The target is a bacterial toxin.

Target sequence: MKSKIIYRFDPEKNTLLINKRGISFEEIISILEATGPIDVISHPNIKKYPKQEMYVIEIDSYIYLVPFVREKNSIFLKTVFPSRKATKKYLSEVIKYV

Starting binder sequence: QSRLSFPELSREEIRRALERVYREIERRAGDTPEGQRILAILRRAIRDPDAVSSNDADILIDALEDVRDLDDDVLDDDEKESVALYLV

Predicted structure:
Amino acid sequence: MKSKIIYRFDPEKNTLLINKRGISFEEIISILEATGPIDVISHPNIKKYPKQEMYVIEIDSYIYLVPFVREKNSIFLKTVFPSRKATKKYLSEVIKYV
Amino acid sequence: QSRLSFPELSREEIRRALERVYREIERRAGDTPEGQRILAILRRAIRDPDAVSSNDADILIDALEDVRDLDDDVLDDDEKESVALYLV
């Protein structure tokens, strides 16, 4: 039924994310493996990113979007960034104001 | 089924949005080394939004988050998210 998912990413991007946002792809993968994403959505820019999807993930009461592309035997994680709009949608208005 | 929707902006709409961000960063932080670094990336992105590197895109996303706390309507939340999604 379930096959093991292999995640890949660019190590230089990982360094940038750690330095700028305090978030690593290793942390993202740990969440994906432990609980899975809250949601999976298509990248809205179909022209530029026709194959991209995004994981919706909560970290510390905020929502992050994780663009990725599916490969033959793996998922390539492109980046991780916070989304105010997704936070409002996936976390209640009450949580947003705490 | 989609949980989120973001307005799709044309390339020219993206350029105009980036120009507004540029002017705001220049006004508020143009005299700082970090401000000047972000402005250099913005100049490249305004010249060609389709040629922005993945790392520059992530730096600009952080800059978009920083301008969100400003009270003037440089970009609304939908535009900020659409610009971010155009770049990444």

Every structure and outcome here is a computed prediction, and none has been checked by experiment.

Relative to the starting binder, the first working design, would proline in place of Ile61 be expected to raise or lower binding? Lower it sharply, most likely. Ile61, in the binder's third helix, only grazes the toxin's Arg21 and Phe81, yet the variant cannot be placed reliably on the toxin. Proline lacks the backbone hydrogen a helix needs, so it probably disrupts the helix.

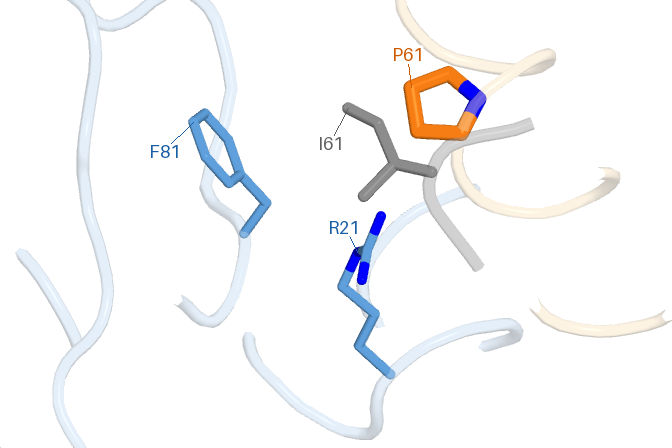
Proline in place of binder Ile61, near toxin Arg21 and Phe81, with the old side chain gray, the new one orange and toxin residues blue. Dashes in these pictures mark polar contacts in a single prediction; the text goes by what most predictions agree on, which may be fewer bonds.

Should glutamate in place of the binder's Asn55 be considered a gain-of-binding variant? No, it is predicted to lose binding. Asn55, also in the third helix, hydrogen-bonds to the toxin's Lys13 and rests against its Leu16. Glutamate holds neither contact, and the hydrogen bond from binder Asp58 to toxin Thr79 also goes. A charged group may be a poor neighbor for the greasy leucine.

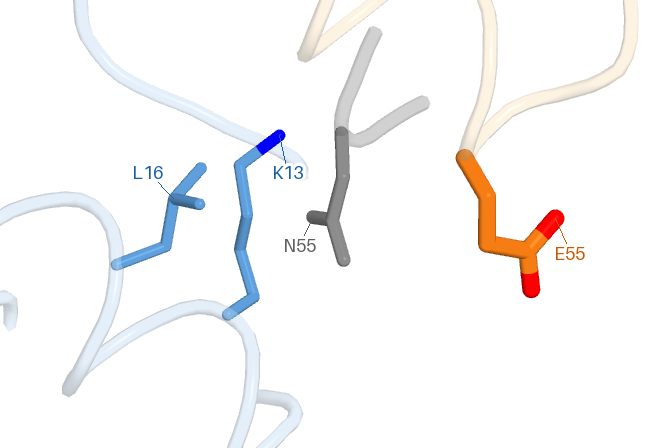
Glutamate in place of binder Asn55, with toxin Lys13 and Leu16.

Would serine in place of the binder's Glu65 make a stronger or a weaker candidate? Neither; its predicted binding seems equivalent, and the working design stays. Farther along the same helix, Glu65 merely brushes the toxin's Pro82, and serine finds no lasting partner, so there appears to be little to lose.

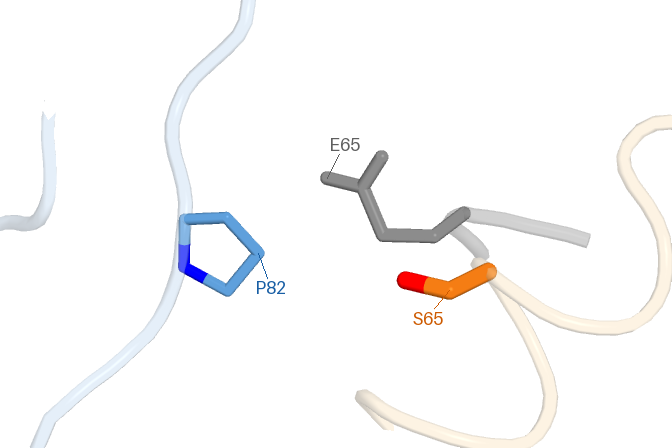
Serine in place of binder Glu65, with toxin Pro82.

Would you keep or drop isoleucine in place of the binder's Asp78? Drop it; predicted binding suffers badly. Asp78, in the fourth helix, forms a salt bridge with the toxin's Lys85, whereas the variant yields no trustworthy model of the complex. Isoleucine cannot pair with a charge, which may explain the loss.

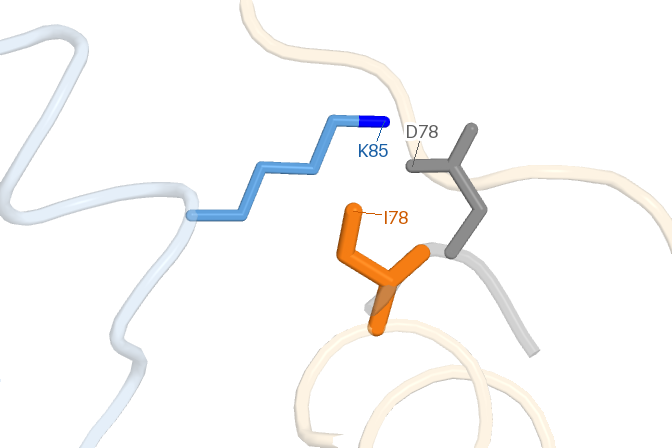
Isoleucine in place of binder Asp78, with toxin Lys85.

Would glutamate in place of the binder's Leu4 be expected to raise or lower binding? Lower it, most likely. From the binder's opening loop, Leu4 nestles among the toxin's Ile41, Lys85, Ala86, Lys89 and Tyr90. Glutamate keeps only a faint touch on Lys89, though the contacts cannot say whether the lost packing or the new negative charge is responsible.

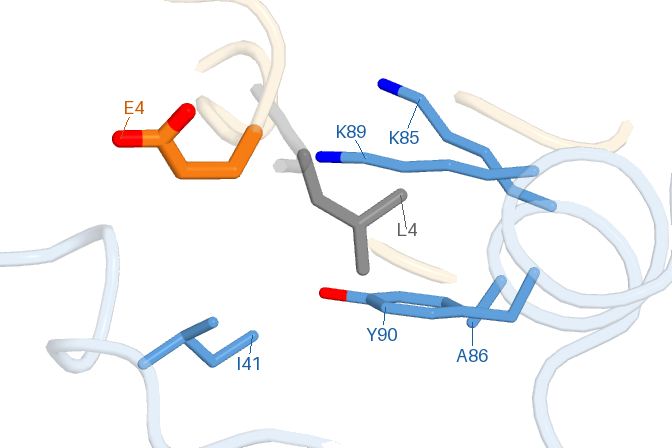
Glutamate in place of binder Leu4, with toxin Ile41, Lys85, Ala86, Lys89 and Tyr90.

Does glycine in place of the binder's Glu81 count as a gain-of-binding variant? No, the predicted effect is neutral, and it is not carried forward. Glu81, in the fourth helix, hydrogen-bonds to the toxin's Ser83 and to the backbone of its Arg84 and Lys85. Glycine gives all this up, but new contacts may compensate, including binder Phe6 with toxin Leu65 and binder Ala84 with toxin Phe81.

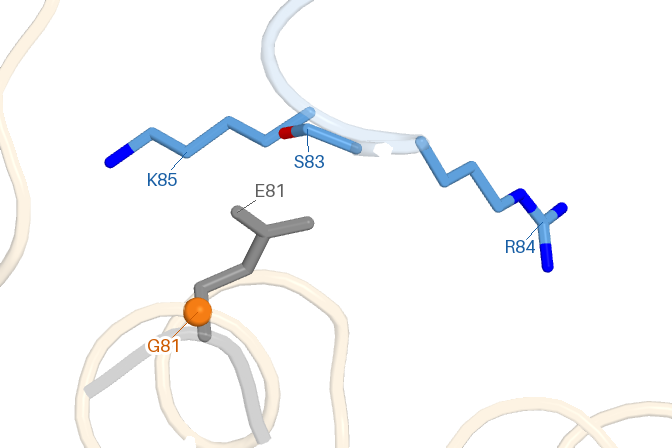
Glycine in place of binder Glu81, with toxin Ser83, Arg84 and Lys85.

Would phenylalanine in place of the binder's Asn55 make a stronger or a weaker candidate? Much stronger, by prediction, and it becomes the working design. The hydrogen bond to toxin Lys13 gives way to a ring lying across the toxin's Glu12, Lys13 and Leu16. The leucine and the carbon stems of its charged neighbors probably offer a nonpolar surface that the ring covers well. Elsewhere, binder Asp69 gains a salt bridge to toxin Arg84.

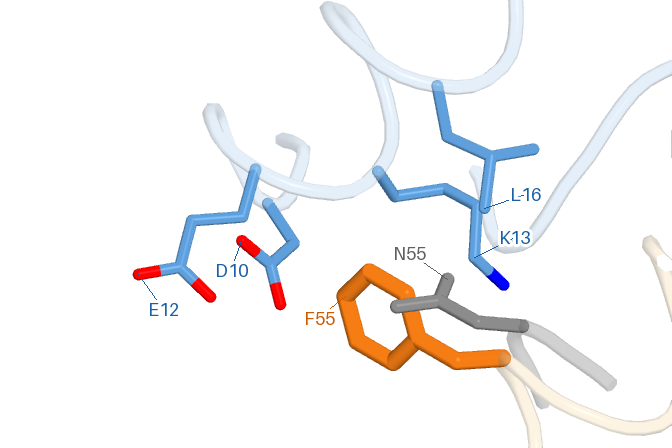
Phenylalanine in place of binder Asn55, with toxin Asp10, Glu12, Lys13 and Leu16.

Would you keep or drop glycine in place of the binder's Asp58? Drop it; predicted binding falls steeply. From the third helix, Asp58 forms salt bridges with the toxin's Lys13 and Arg21 and hydrogen-bonds to its Thr79. With glycine, no dependable binding arrangement emerges, suggesting that this acid anchors the helix.

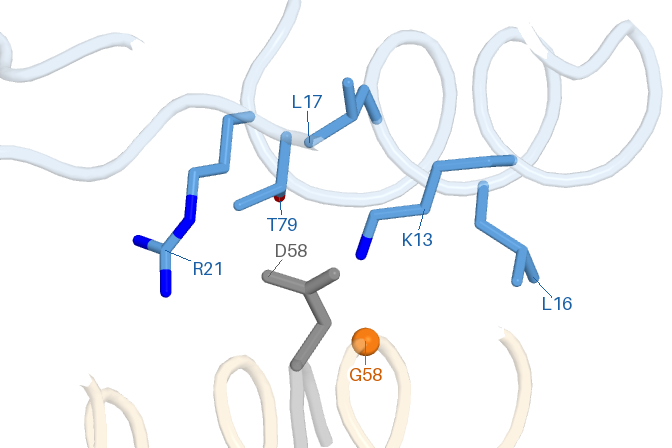
Glycine in place of binder Asp58, with toxin Lys13, Arg21 and Thr79.

Would glutamate in place of the binder's Asp58 be expected to raise or lower binding? Neither; it would likely leave binding unchanged, so aspartate stays. The longer acid preserves the salt bridges and the bond to toxin Thr79, and also reaches toxin Leu16. The acidic group seems to matter more than its exact reach.

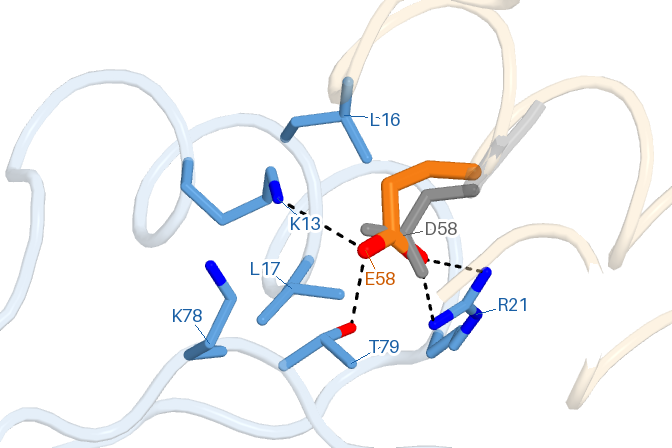
Glutamate in place of binder Asp58, with toxin Lys13, Leu16, Arg21 and Thr79.

Should proline in place of the binder's Phe6 be considered a gain-of-binding variant? No, it loses binding in the prediction. This loop residue leans on the toxin's Pro44 and Lys85, while proline touches only Pro44. Neighboring binder Ser5 also loses its backbone hydrogen bond to toxin Lys85, so the large ring may help seat the loop.

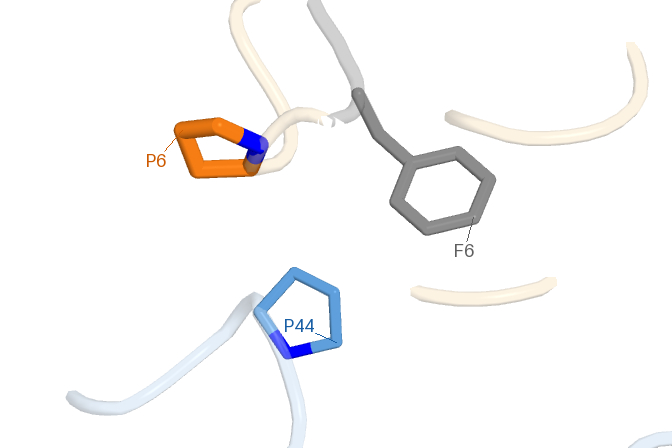
Proline in place of binder Phe6, near toxin Pro44, with the old binder overlaid on the new pose.

Would glutamine in place of the binder's Leu85 make a stronger or a weaker candidate? Far weaker, the prediction suggests. Leu85, in the fourth helix, tucks against the toxin's His43, Pro44, Met54 and Phe81. Glutamine adds a backbone hydrogen bond to His43 but loses Phe81, and binder Leu87 lets go of toxin Tyr49. A polar amide probably fits this largely hydrophobic patch poorly.

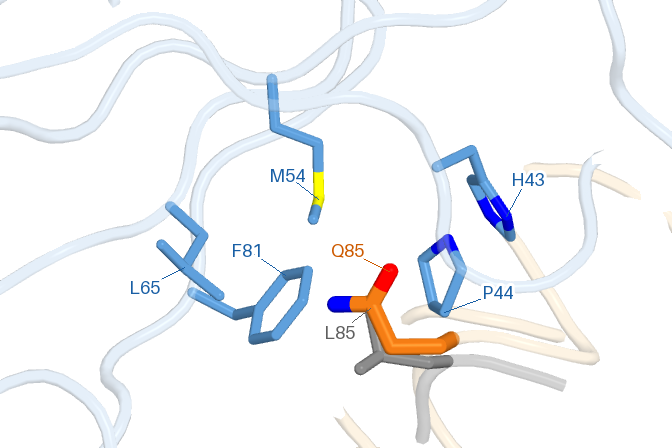
Glutamine in place of binder Leu85, with toxin His43, Pro44, Met54 and Phe81.

Would you keep or drop arginine in place of the binder's Leu4? Either way; predicted binding hardly shifts, and leucine stays. Arginine abandons the leucine's packing and only skims toxin Lys85, while binder Asp72 gains a salt bridge to toxin Arg84. That packing therefore seems dispensable here, and the contacts do not explain why glutamate fares worse.

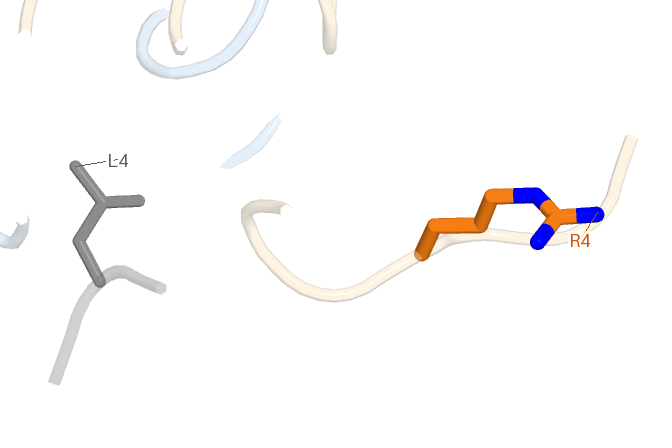
Arginine in place of binder Leu4, with the old binder overlaid on the new pose and no toxin residue near enough to draw.

Would arginine in place of the binder's Leu85 be expected to raise or lower binding? Lower it, most likely. Of the leucine's partners on the toxin, arginine retains only Met54, and binder Phe6 slips off toxin Pro44. As with glutamine, the patch appears to prefer a nonpolar occupant.

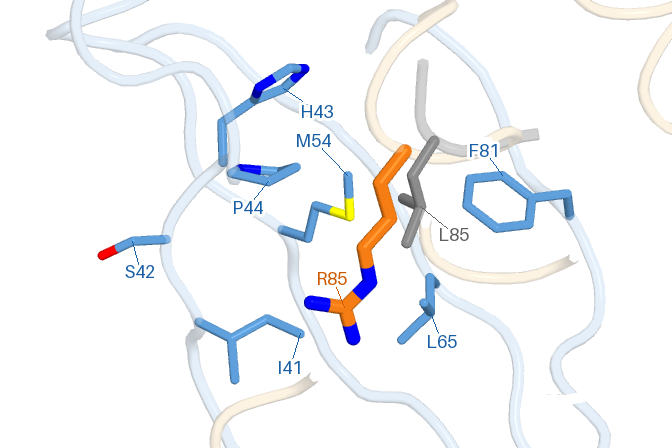
Arginine in place of binder Leu85, with toxin His43, Pro44, Met54 and Phe81.

Is valine in place of the binder's Glu8 a gain-of-binding variant? Yes, it is predicted to gain binding, and it joins the working design. Glu8, in the opening loop, has no consistent partner, whereas valine settles against the toxin's Pro44 and Asn45. Binder Phe6 also reaches toxin Leu65, and binder Leu85 gains a backbone hydrogen bond to toxin His43. The small nonpolar side chain plausibly extends the hydrophobic cluster around toxin Pro44.

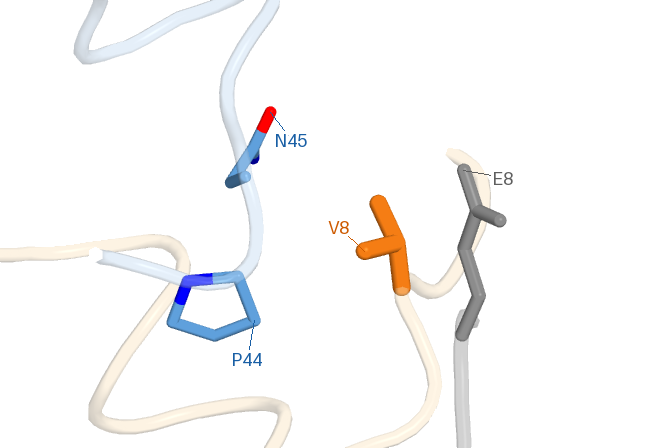
Valine in place of binder Glu8, with toxin Pro44 and Asn45.

Would methionine in place of the binder's Phe6 make a stronger or a weaker candidate? Weaker, going by the prediction. The ring now spans the toxin's Pro44, Leu65 and Lys85, but methionine keeps only Lys85, and binder Leu4 loses toxin Lys89 and Tyr90. Together with the proline result, this suggests that the site needs the ring's shape as well as nonpolar character.

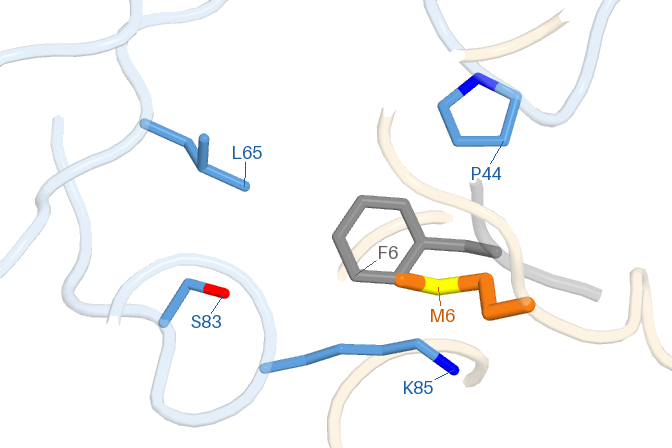
Methionine in place of binder Phe6, with toxin Pro44, Leu65 and Lys85.

Would you keep or drop glutamate in place of the binder's Phe55? Drop it; predicted binding suffers. The ring's coverage of the toxin's Glu12, Lys13 and Leu16 shrinks to a glancing contact with Lys13. Glutamate trails both asparagine and phenylalanine here, perhaps because it suits neither the leucine nor the like-charged Glu12.

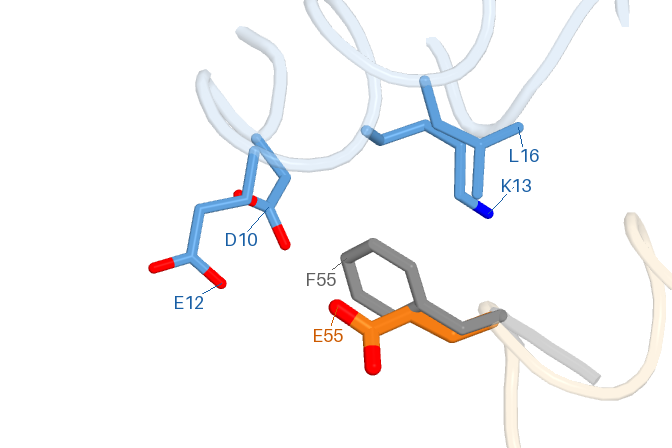
Glutamate in place of binder Phe55, with toxin Glu12, Lys13 and Leu16.

Would aspartate in place of the binder's Glu81 be expected to raise or lower binding? Raise it, most likely, and the change is kept. Aspartate retains the hydrogen bond to toxin Ser83 but gives up those to the backbone of toxin Arg84 and Lys85. Binder Ala84 now meets toxin Phe81, and binder Glu65 meets toxin Pro82. A shorter side chain may let the helix settle closer, as glycine also hints, while the retained bond may give aspartate its edge.

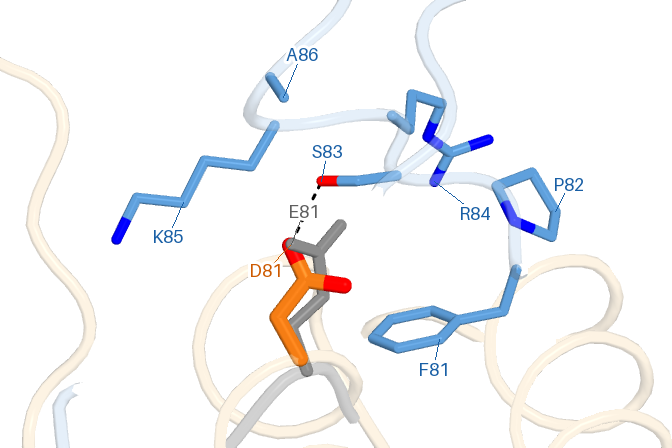
Aspartate in place of binder Glu81, with toxin Phe81, Pro82, Ser83, Arg84 and Lys85.

The best design overall carries valine in place of Glu8, phenylalanine in place of Asn55 and aspartate in place of Glu81. It is predicted to bind far better than the starting binder, with a confidently modelled interface.

Final binder sequence: QSRLSFPVLSREEIRRALERVYREIERRAGDTPEGQRILAILRRAIRDPDAVSSFDADILIDALEDVRDLDDDVLDDDEKDSVALYLV

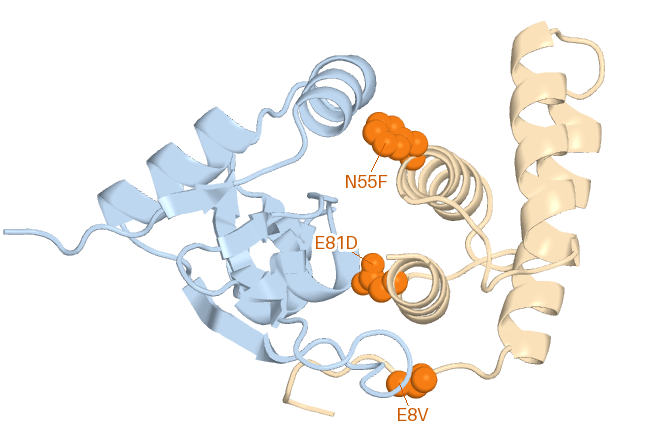
The final complex, with the toxin pale blue, the binder pale orange and the changed side chains as orange spheres.

What does this toxin want from a binder? The predictions favor nonpolar side chains on its hydrophobic patches: phenylalanine at binder position 55 over toxin Leu16, and phenylalanine at 6, valine at 8 and leucine at 85 around toxin Pro44. They also favor acids at particular polar sites: aspartate or glutamate at binder position 58 between toxin Lys13 and Arg21, aspartate at 78 facing toxin Lys85, and aspartate at 81 beside toxin Ser83.

Binder position 65 tolerates serine, and position 4 tolerates arginine. The predictions argue against glutamate at binder positions 4 and 55, polar or charged side chains at 85, proline or methionine at 6, removal of the acids at 58 and 78, and proline within the helix at 61.